Side-chain substitutions in a nanobody against a plant dynein light chain

A leucine on a helix of the target, a dynein light chain from a flowering plant (Magnoliopsida), lay at the centre of the site, where the binding loops of a nanobody converged. All structures and outcomes described here were computed rather than measured, with each design judged at its predicted interface.

Target sequence: MEKQVIKYHSPPDHNSPPEHLKLAAIAVNLNIRLRSADMPFALQERALRLTRSFLDSSASRRPNLTLLARSIKKEFDRCYGLAWHCVAGKSFGSFVTHSPGGFVYFSVDSYSILLFKTEVQLISSDPLPACRR

Starting nanobody: EVQLVESGGGLVKPGGSLRLSCAASGFMFSNYHVAWFRQAPGKEREFVSAINVRFVKLYVDSVKGRFTISRDNAKNSLYLQMNSLRAEDTAVYYCAAMPHNMWNPIGFSYWGQGTLVTVSS

Co-folded model of the target and the binder:
């Protein structure tokens, strides 16, 4: 689907950026409910697609939520830099401090996913793992 | 009570045209982004077209140039003019609405029951 494009034929409205409408349409296509976000569109889309892909590969079995959370966190660290944190569960309260642009909270099926970034100070300058795609 | 009621579906030959309508009630239509989605037999639901509160329009590539979305806020109505119809356009078409909110990514919260469009020779 997402090689798939959602395009518009008119200039964007400065007060209603088309990214929010496009993301909402993608969320519907993936059967996901966005709850709250402070995150660039591309990263939000990536989070939704990773989660849907993981859950679809486990559709006939109970998903391992710790493995889901680890998978999302590892991919985000790899592609977007340290340090990401992910919580997956059916019902939880949360309140977190996050880096600007590093927060998304969404629901998929009966689960909620919290993904957020904090800043870390690297003492050595080792490069982050290469991002695949 | 919120309602979105689609109409205008039917059987049409390839190359033909249909105009879908969606009548909205129970909410302030002019404050909502509105969209069409479709679901073909045996396939997942997909986005077709949307029009925001400022009349900015979006289309999926496969319908670009053939479908035209419009809204009439005075009549609380959303429309989809479908021209040059193809067999792959066969689907149930759904009207959906999303609140206008700068800080709340709630998504499409109101949905119609759908209207069937069949494109067949």
């Amino acid at each position: 689907m997402e090689k798939q494009v959602i395009k518009y034929h008119s200039p964007p409205d400065h007060n209603s950026p088309p990214e929010h409408l496009k993301l909402a349409a993608i969320a519907v296509n993936l059967n996901i409910r966005l709850r709250s976000a402070d995150m660039p569109f591309a990263l939000q889309e990536r989070a939704l697609r990773l989660t849907r892909s993981f859950l679809d590969s486990s559709a006939s079995r109970r998903p391992n939520l710790t493995l889901l959370a680890r998978s999302i966190k590892k991919e985000f660290d790899r592609c977007y830099g340290l340090a990401w944190h992910c919580v997956a569960g059916k019902s939880f309260g949360s309140f977190v401090t996050h880096s600007p642009g590093g927060f998304v909270y969404f629901s998929v099926d009966s689960y909620s996913i919290l993904l957020f970034k904090t800043e870390v100070q690297l003492i050595s300058s080792d490069p982050l793992p290469a991002c695949r795609r | 009570e919120v309602q979105l009621v689609e109409s205008g579906g039917g059987l049409v030959k390839p190359g033909g045209s249909l105009r879908l309508s969606c009548a909205a009630s129970g909410f302030m239509f002019s404050n909502y982004h509105v969209a069409w989605f479709r679901q073909a037999p045996g396939k997942e639901r997909e986005f077709v077209s949307a029009i925001n509160v400022r009349f900015v329009k979006l289309y999926v590539d496969s319908v670009k140039g053939r479908f035209t979305i419009s809204r009439d806020n005075a009549k609380n109505s959303l429309y989809l003019q479908m021209n040059s119809l193809r067999a792959e356009d066969t689907a149930v078409y759904y009207c959906a609405a999303m609140p206008h909110n700068m800080w709340n990514p709630i998504g499409f919260s109101y949905w119609g029951q759908g209207t069937l469009v069949t494109v067949s020779s």

Numbering is sequential along each chain and follows no antibody scheme. The central leucine, target L21, was surrounded by binder H33 from CDR1, A50 and L58 from CDR2, and F108 from CDR3. Farther along the helix, binder M98 met target A24, while framework residues F37, F47 and W111 covered target A25 and V28. Binder R54 formed a salt bridge with target D13. Each mutant was made from, and compared with, the best design so far, called the template.

Y59T in CDR2 with F108L in CDR3 made predicted affinity fall steeply. Binder Y59 had made no steady contact, but F108 had rested on target L21, A24 and V28. The mutant could not be placed reliably. Loss of the aromatic ring was the likelier cause, although the substitutions were not separated.

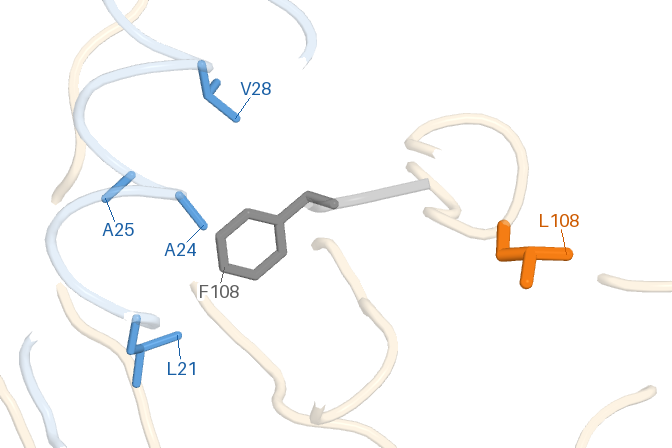
F108L is overlaid on the template's pose beside target L21, A24, A25 and V28, with the old side chain gray, the new one orange and the target residues blue. In every panel, a dashed line is a polar contact in that particular model; the text follows the consensus of the predictions, so the two can differ.

The mutant carrying L58E, M98E and H100Y scored far below the template and had no dependable binding position. Binder L58 had touched target L21 and K22, and M98 target A24, whereas H100 in CDR3 had no regular partner. Placing carboxylates against largely nonpolar surface was probably costly, because they must shed water to fit there.

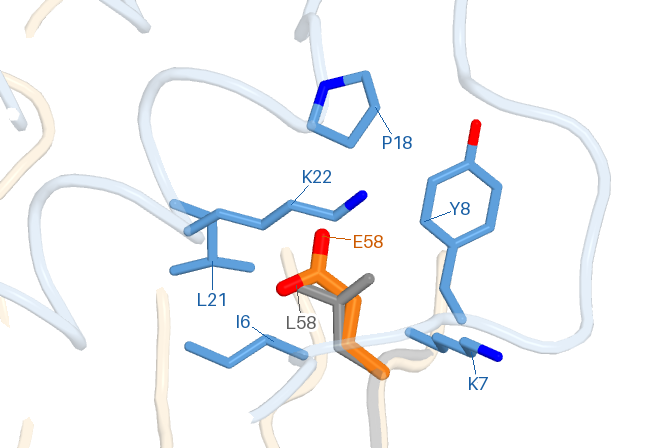
L58E is overlaid on the template's pose near target P18, L21 and K22.

With R54K and V56L in CDR2, predicted affinity rose. The lysine gave up the salt bridge to target D13 and only grazed N15, while the leucine reached target P18, which valine had not. The added nonpolar contact may have outweighed an exposed ion pair. This mutant became the template.

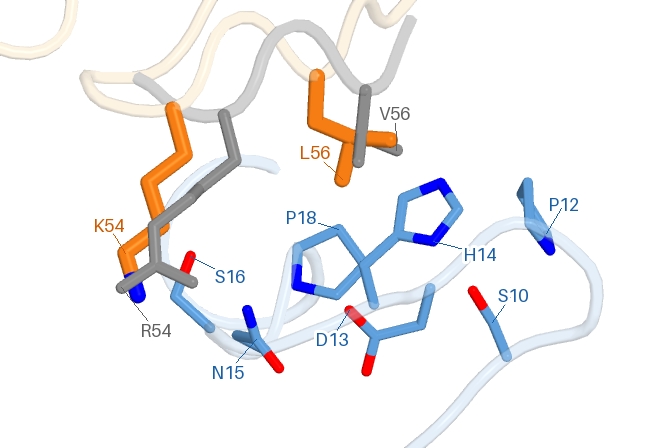
R54K and V56L are shown with target D13, N15, S16 and P18.

F108W was predicted to bind far more weakly. Phenylalanine had fitted against target L21, A24 and V28, but tryptophan yielded no convincing complex. The larger ring system was presumably a poor match for that space on the helix.

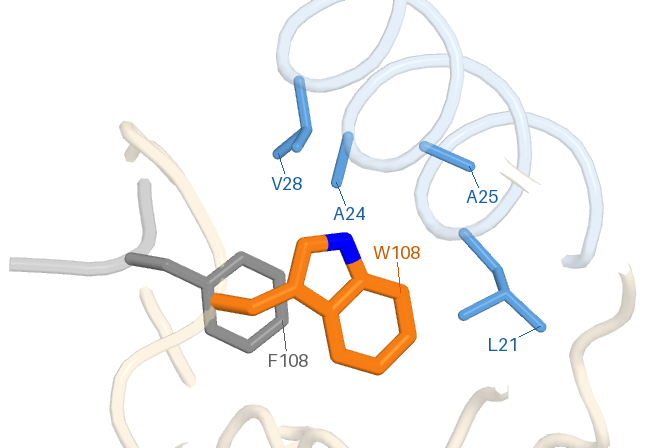
F108W is shown beside target L21, A24, A25 and V28.

Combining H33E, K54F and M98E gave a much poorer predicted binder, with no trustworthy pose. In the template, H33 lay on target L21, M98 lay on target H20 and A24, and K54 brushed target N15. Charge beside the helix was again a plausible cause, but no single substitution could be blamed.

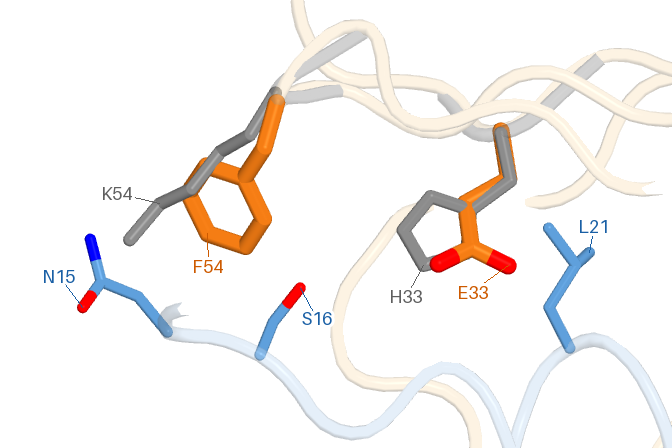
H33E and K54F are overlaid on the template's pose with target N15, S16 and L21.

L58V alone was expected to reduce affinity greatly. Leucine had spanned target L21 and K22, and with valine the nanobody's placement became uncertain. Valine is also nonpolar, but it is shorter and branches nearer the backbone, which suggested that reach and shape mattered here.

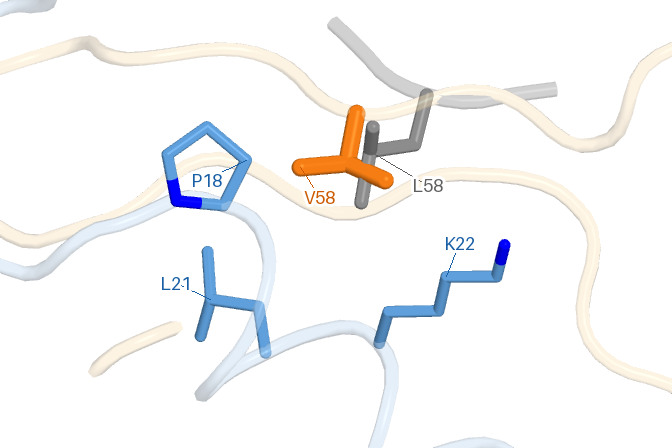
L58V is shown with target P18, L21 and K22.

N104W in CDR3 left predicted affinity about unchanged. Asparagine had only skimmed target R35, whereas tryptophan lay against S36 and A37 and hydrogen-bonded to the A37 backbone. The pose shifted, bringing binder P105 onto target R35. The contacts did not explain why these additions brought no benefit, and the template kept N104.

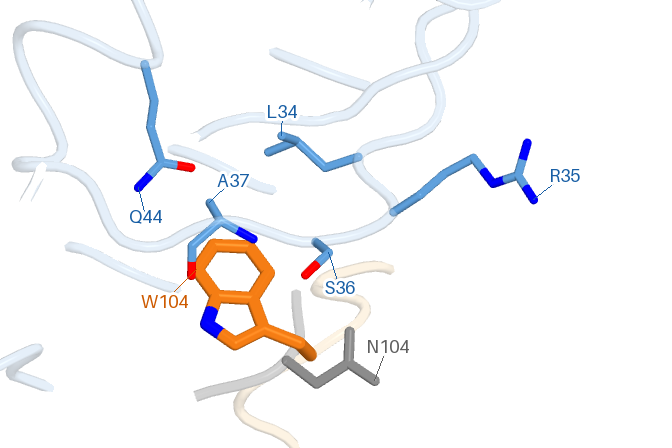
N104W is shown beside target L34, R35, S36 and A37.

F108Y scored far below the template, and no reliable complex emerged. Tyrosine differs only by a hydroxyl, so the nonpolar patch of target L21, A24 and V28 probably offered that group neither room nor a hydrogen-bonding partner. As with tryptophan, being aromatic was not enough.

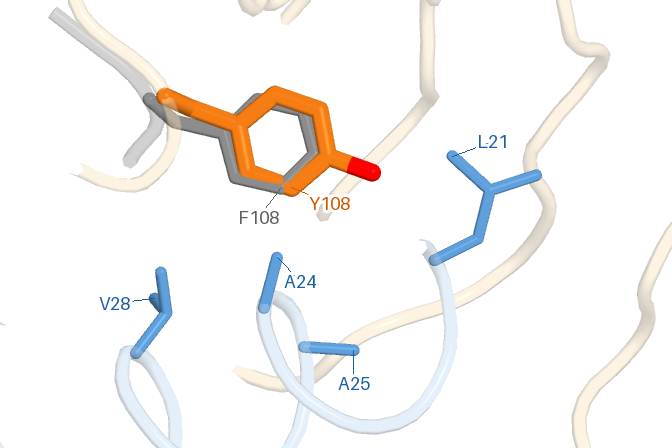
F108Y is shown against target L21, A24, A25 and V28.

Predicted affinity fell sharply with H33G and K54V together. Glycine removed the ring that had met target L21, and valine replaced a lysine in light contact with target N15. The mutant's position was poorly defined. Lost packing or a more flexible CDR1 might have been responsible, though a contribution from valine could not be excluded.

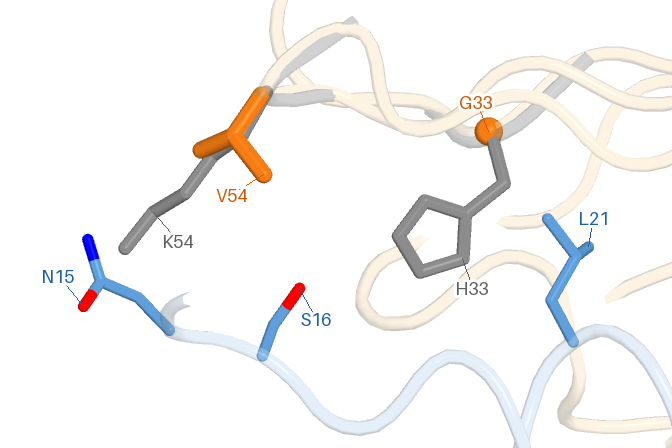
H33G and K54V are overlaid on the template's pose near target N15, S16 and L21.

The CDR2 pair V53F and K54F also produced a much poorer predicted binder that could not be positioned with confidence. Binder V53 had no steady partner and K54 scarcely reached target N15, so lost contacts explained little. Adjacent bulky rings may have crowded the loop.

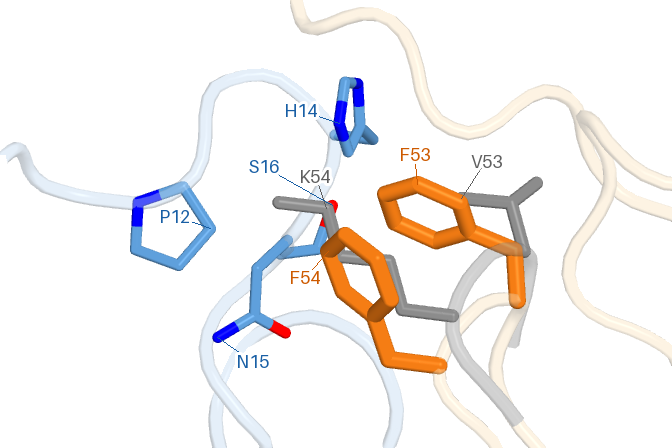
V53F and K54F are shown with target P12, H14, N15 and S16.

The mutant with N52S, K54G and L56V was predicted to bind more tightly. Asparagine had only brushed target S16 and L21, but serine settled against P18. Glycine made no steady contact, and the restored valine met target S16 and P17. The pose shifted, and binder M98 gained contact with target L21. Smaller side chains may have let CDR2 sit more snugly against the target loop. All three substitutions passed into the new template.

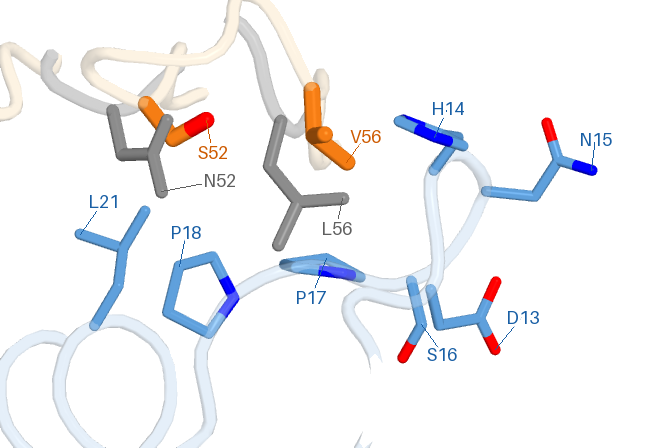
N52S and L56V are shown with target S16, P17, P18 and L21.

A50I with F108D scored far below this template. The nanobody adopted a different pose, in which isoleucine only grazed target L21 and A25, and aspartate kept none of phenylalanine's contacts with target L21 and A24. Extra bulk where alanine had fitted against L21, or a charge in place of the ring, could each have dislodged it.

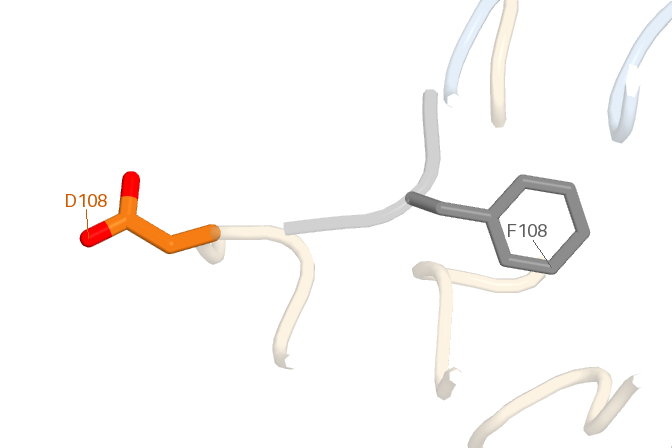
F108D is shown with the template overlaid on the new pose, and no target residue is near enough to be drawn.

Together, S52N, L58E and M98D were expected to reduce affinity severely, and they gave no credible pose. Binder S52 had touched target P18, L58 had touched target P17, and M98 had covered target H20, L21 and A24. Acidic groups again replaced nonpolar ones, but their effect could not be separated from that of the asparagine.

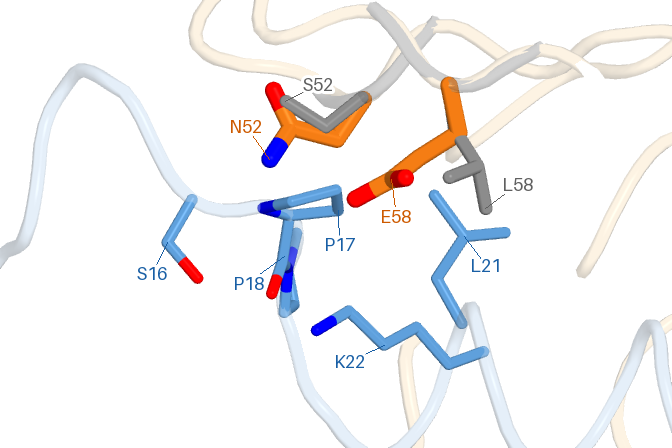
L58E and S52N are overlaid on the template's pose near target P17, P18, L21 and K22.

L58E by itself was predicted to bind much more weakly. Leucine's packing against target P17 disappeared, and in a shifted pose glutamate made only glancing contact with target P18 and K22. The nearby lysine evidently offered too little attraction to compensate. Along with L58V, this pointed to a need for both leucine's shape and its nonpolar character.

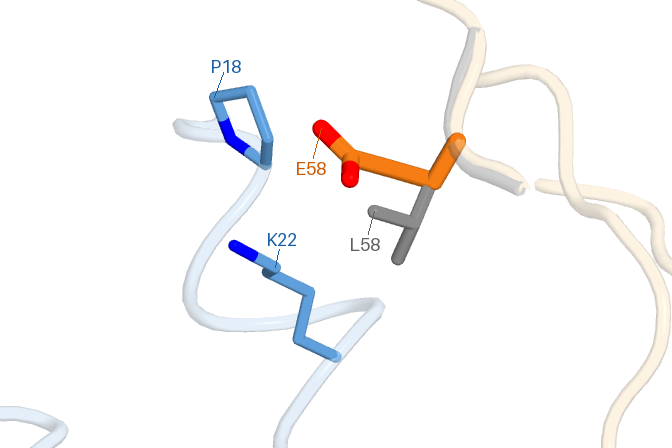
L58E is shown beside target P18 and K22, with the template overlaid on the new pose.

W103L in CDR3 gave a better predicted binder and was carried into the template. Neither tryptophan nor leucine touched the target consistently, so direct contacts did not account for the gain.

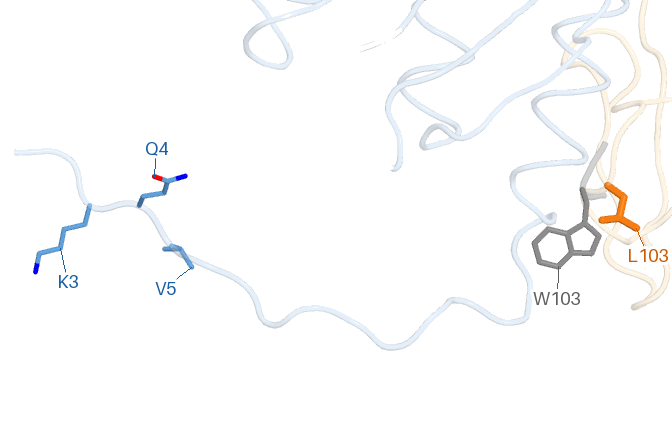
W103L is shown with target K3, Q4 and V5.

With S52N alone, predicted affinity fell a long way. Serine's contact with target P18 gave way to a faint one between asparagine and target L21. As the pose shifted, binder M98 left target L21 and binder H100 lost its backbone hydrogen bond to target H20. A small side chain at this CDR2 position therefore appeared to help seat CDR3 as well, and serine was retained.

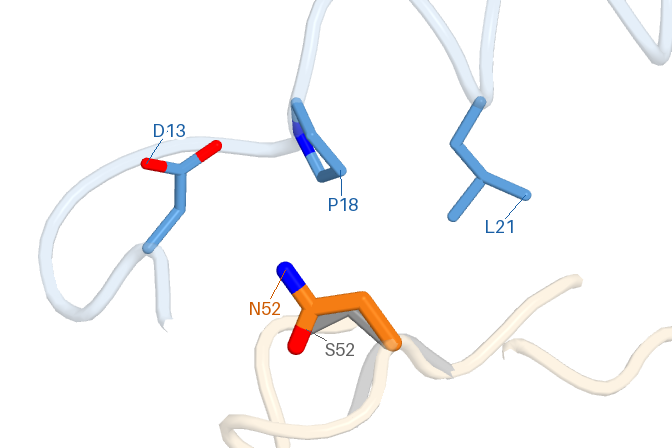
S52N is shown near target D13, P18 and L21, with the template overlaid on the new pose.

The best design overall was the template that acquired W103L. It differed from the start by N52S, R54G and W103L, position 56 having returned to valine. It scored far above the starting nanobody, and its interface was predicted with confidence.

Final nanobody: EVQLVESGGGLVKPGGSLRLSCAASGFMFSNYHVAWFRQAPGKEREFVSAISVGFVKLYVDSVKGRFTISRDNAKNSLYLQMNSLRAEDTAVYYCAAMPHNMLNPIGFSYWGQGTLVTVSS

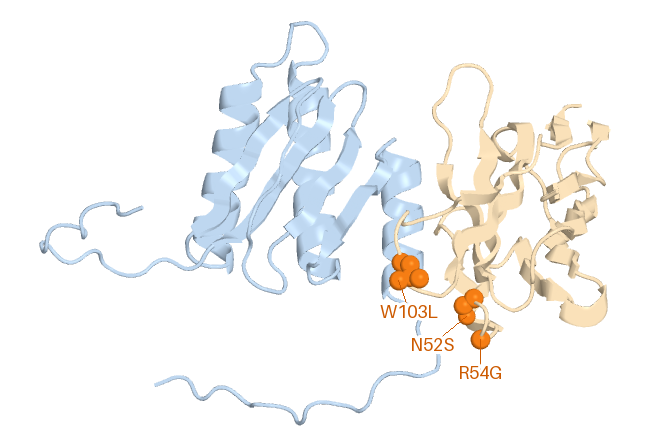
The whole final complex is shown with the target pale blue, the binder pale orange and the side chains that differ from the start as orange spheres.

The predictions favored a binder that covered the target helix with closely fitted, mostly nonpolar side chains. The clearest preferences were for binder F108 against target L21 and A24, binder L58 against target P17 and K22, and the small S52 against target P18. Binder H33, A50 and M98 also enclosed target L21, with H33 hydrogen-bonding to target H20, although these positions were changed only alongside others. Framework F37, F47 and W111 covered target A25 and V28, while binder M102 met target H20 and F41 and binder I106 met target L34 and S36. None of those binder residues was varied.

The predictions disfavored a larger or hydroxylated ring at binder position 108, a shorter or acidic residue at 58, and asparagine at 52. Combined substitutions also argued, less directly, against acidic groups facing the helix and bulky rings at binder positions 53 and 54. The salt bridge to target D13 was dispensable, and extra contacts from binder position 104 brought no predicted gain. What scored best was a compact CDR2 beside the target's prolines, with the packing around target L21 intact.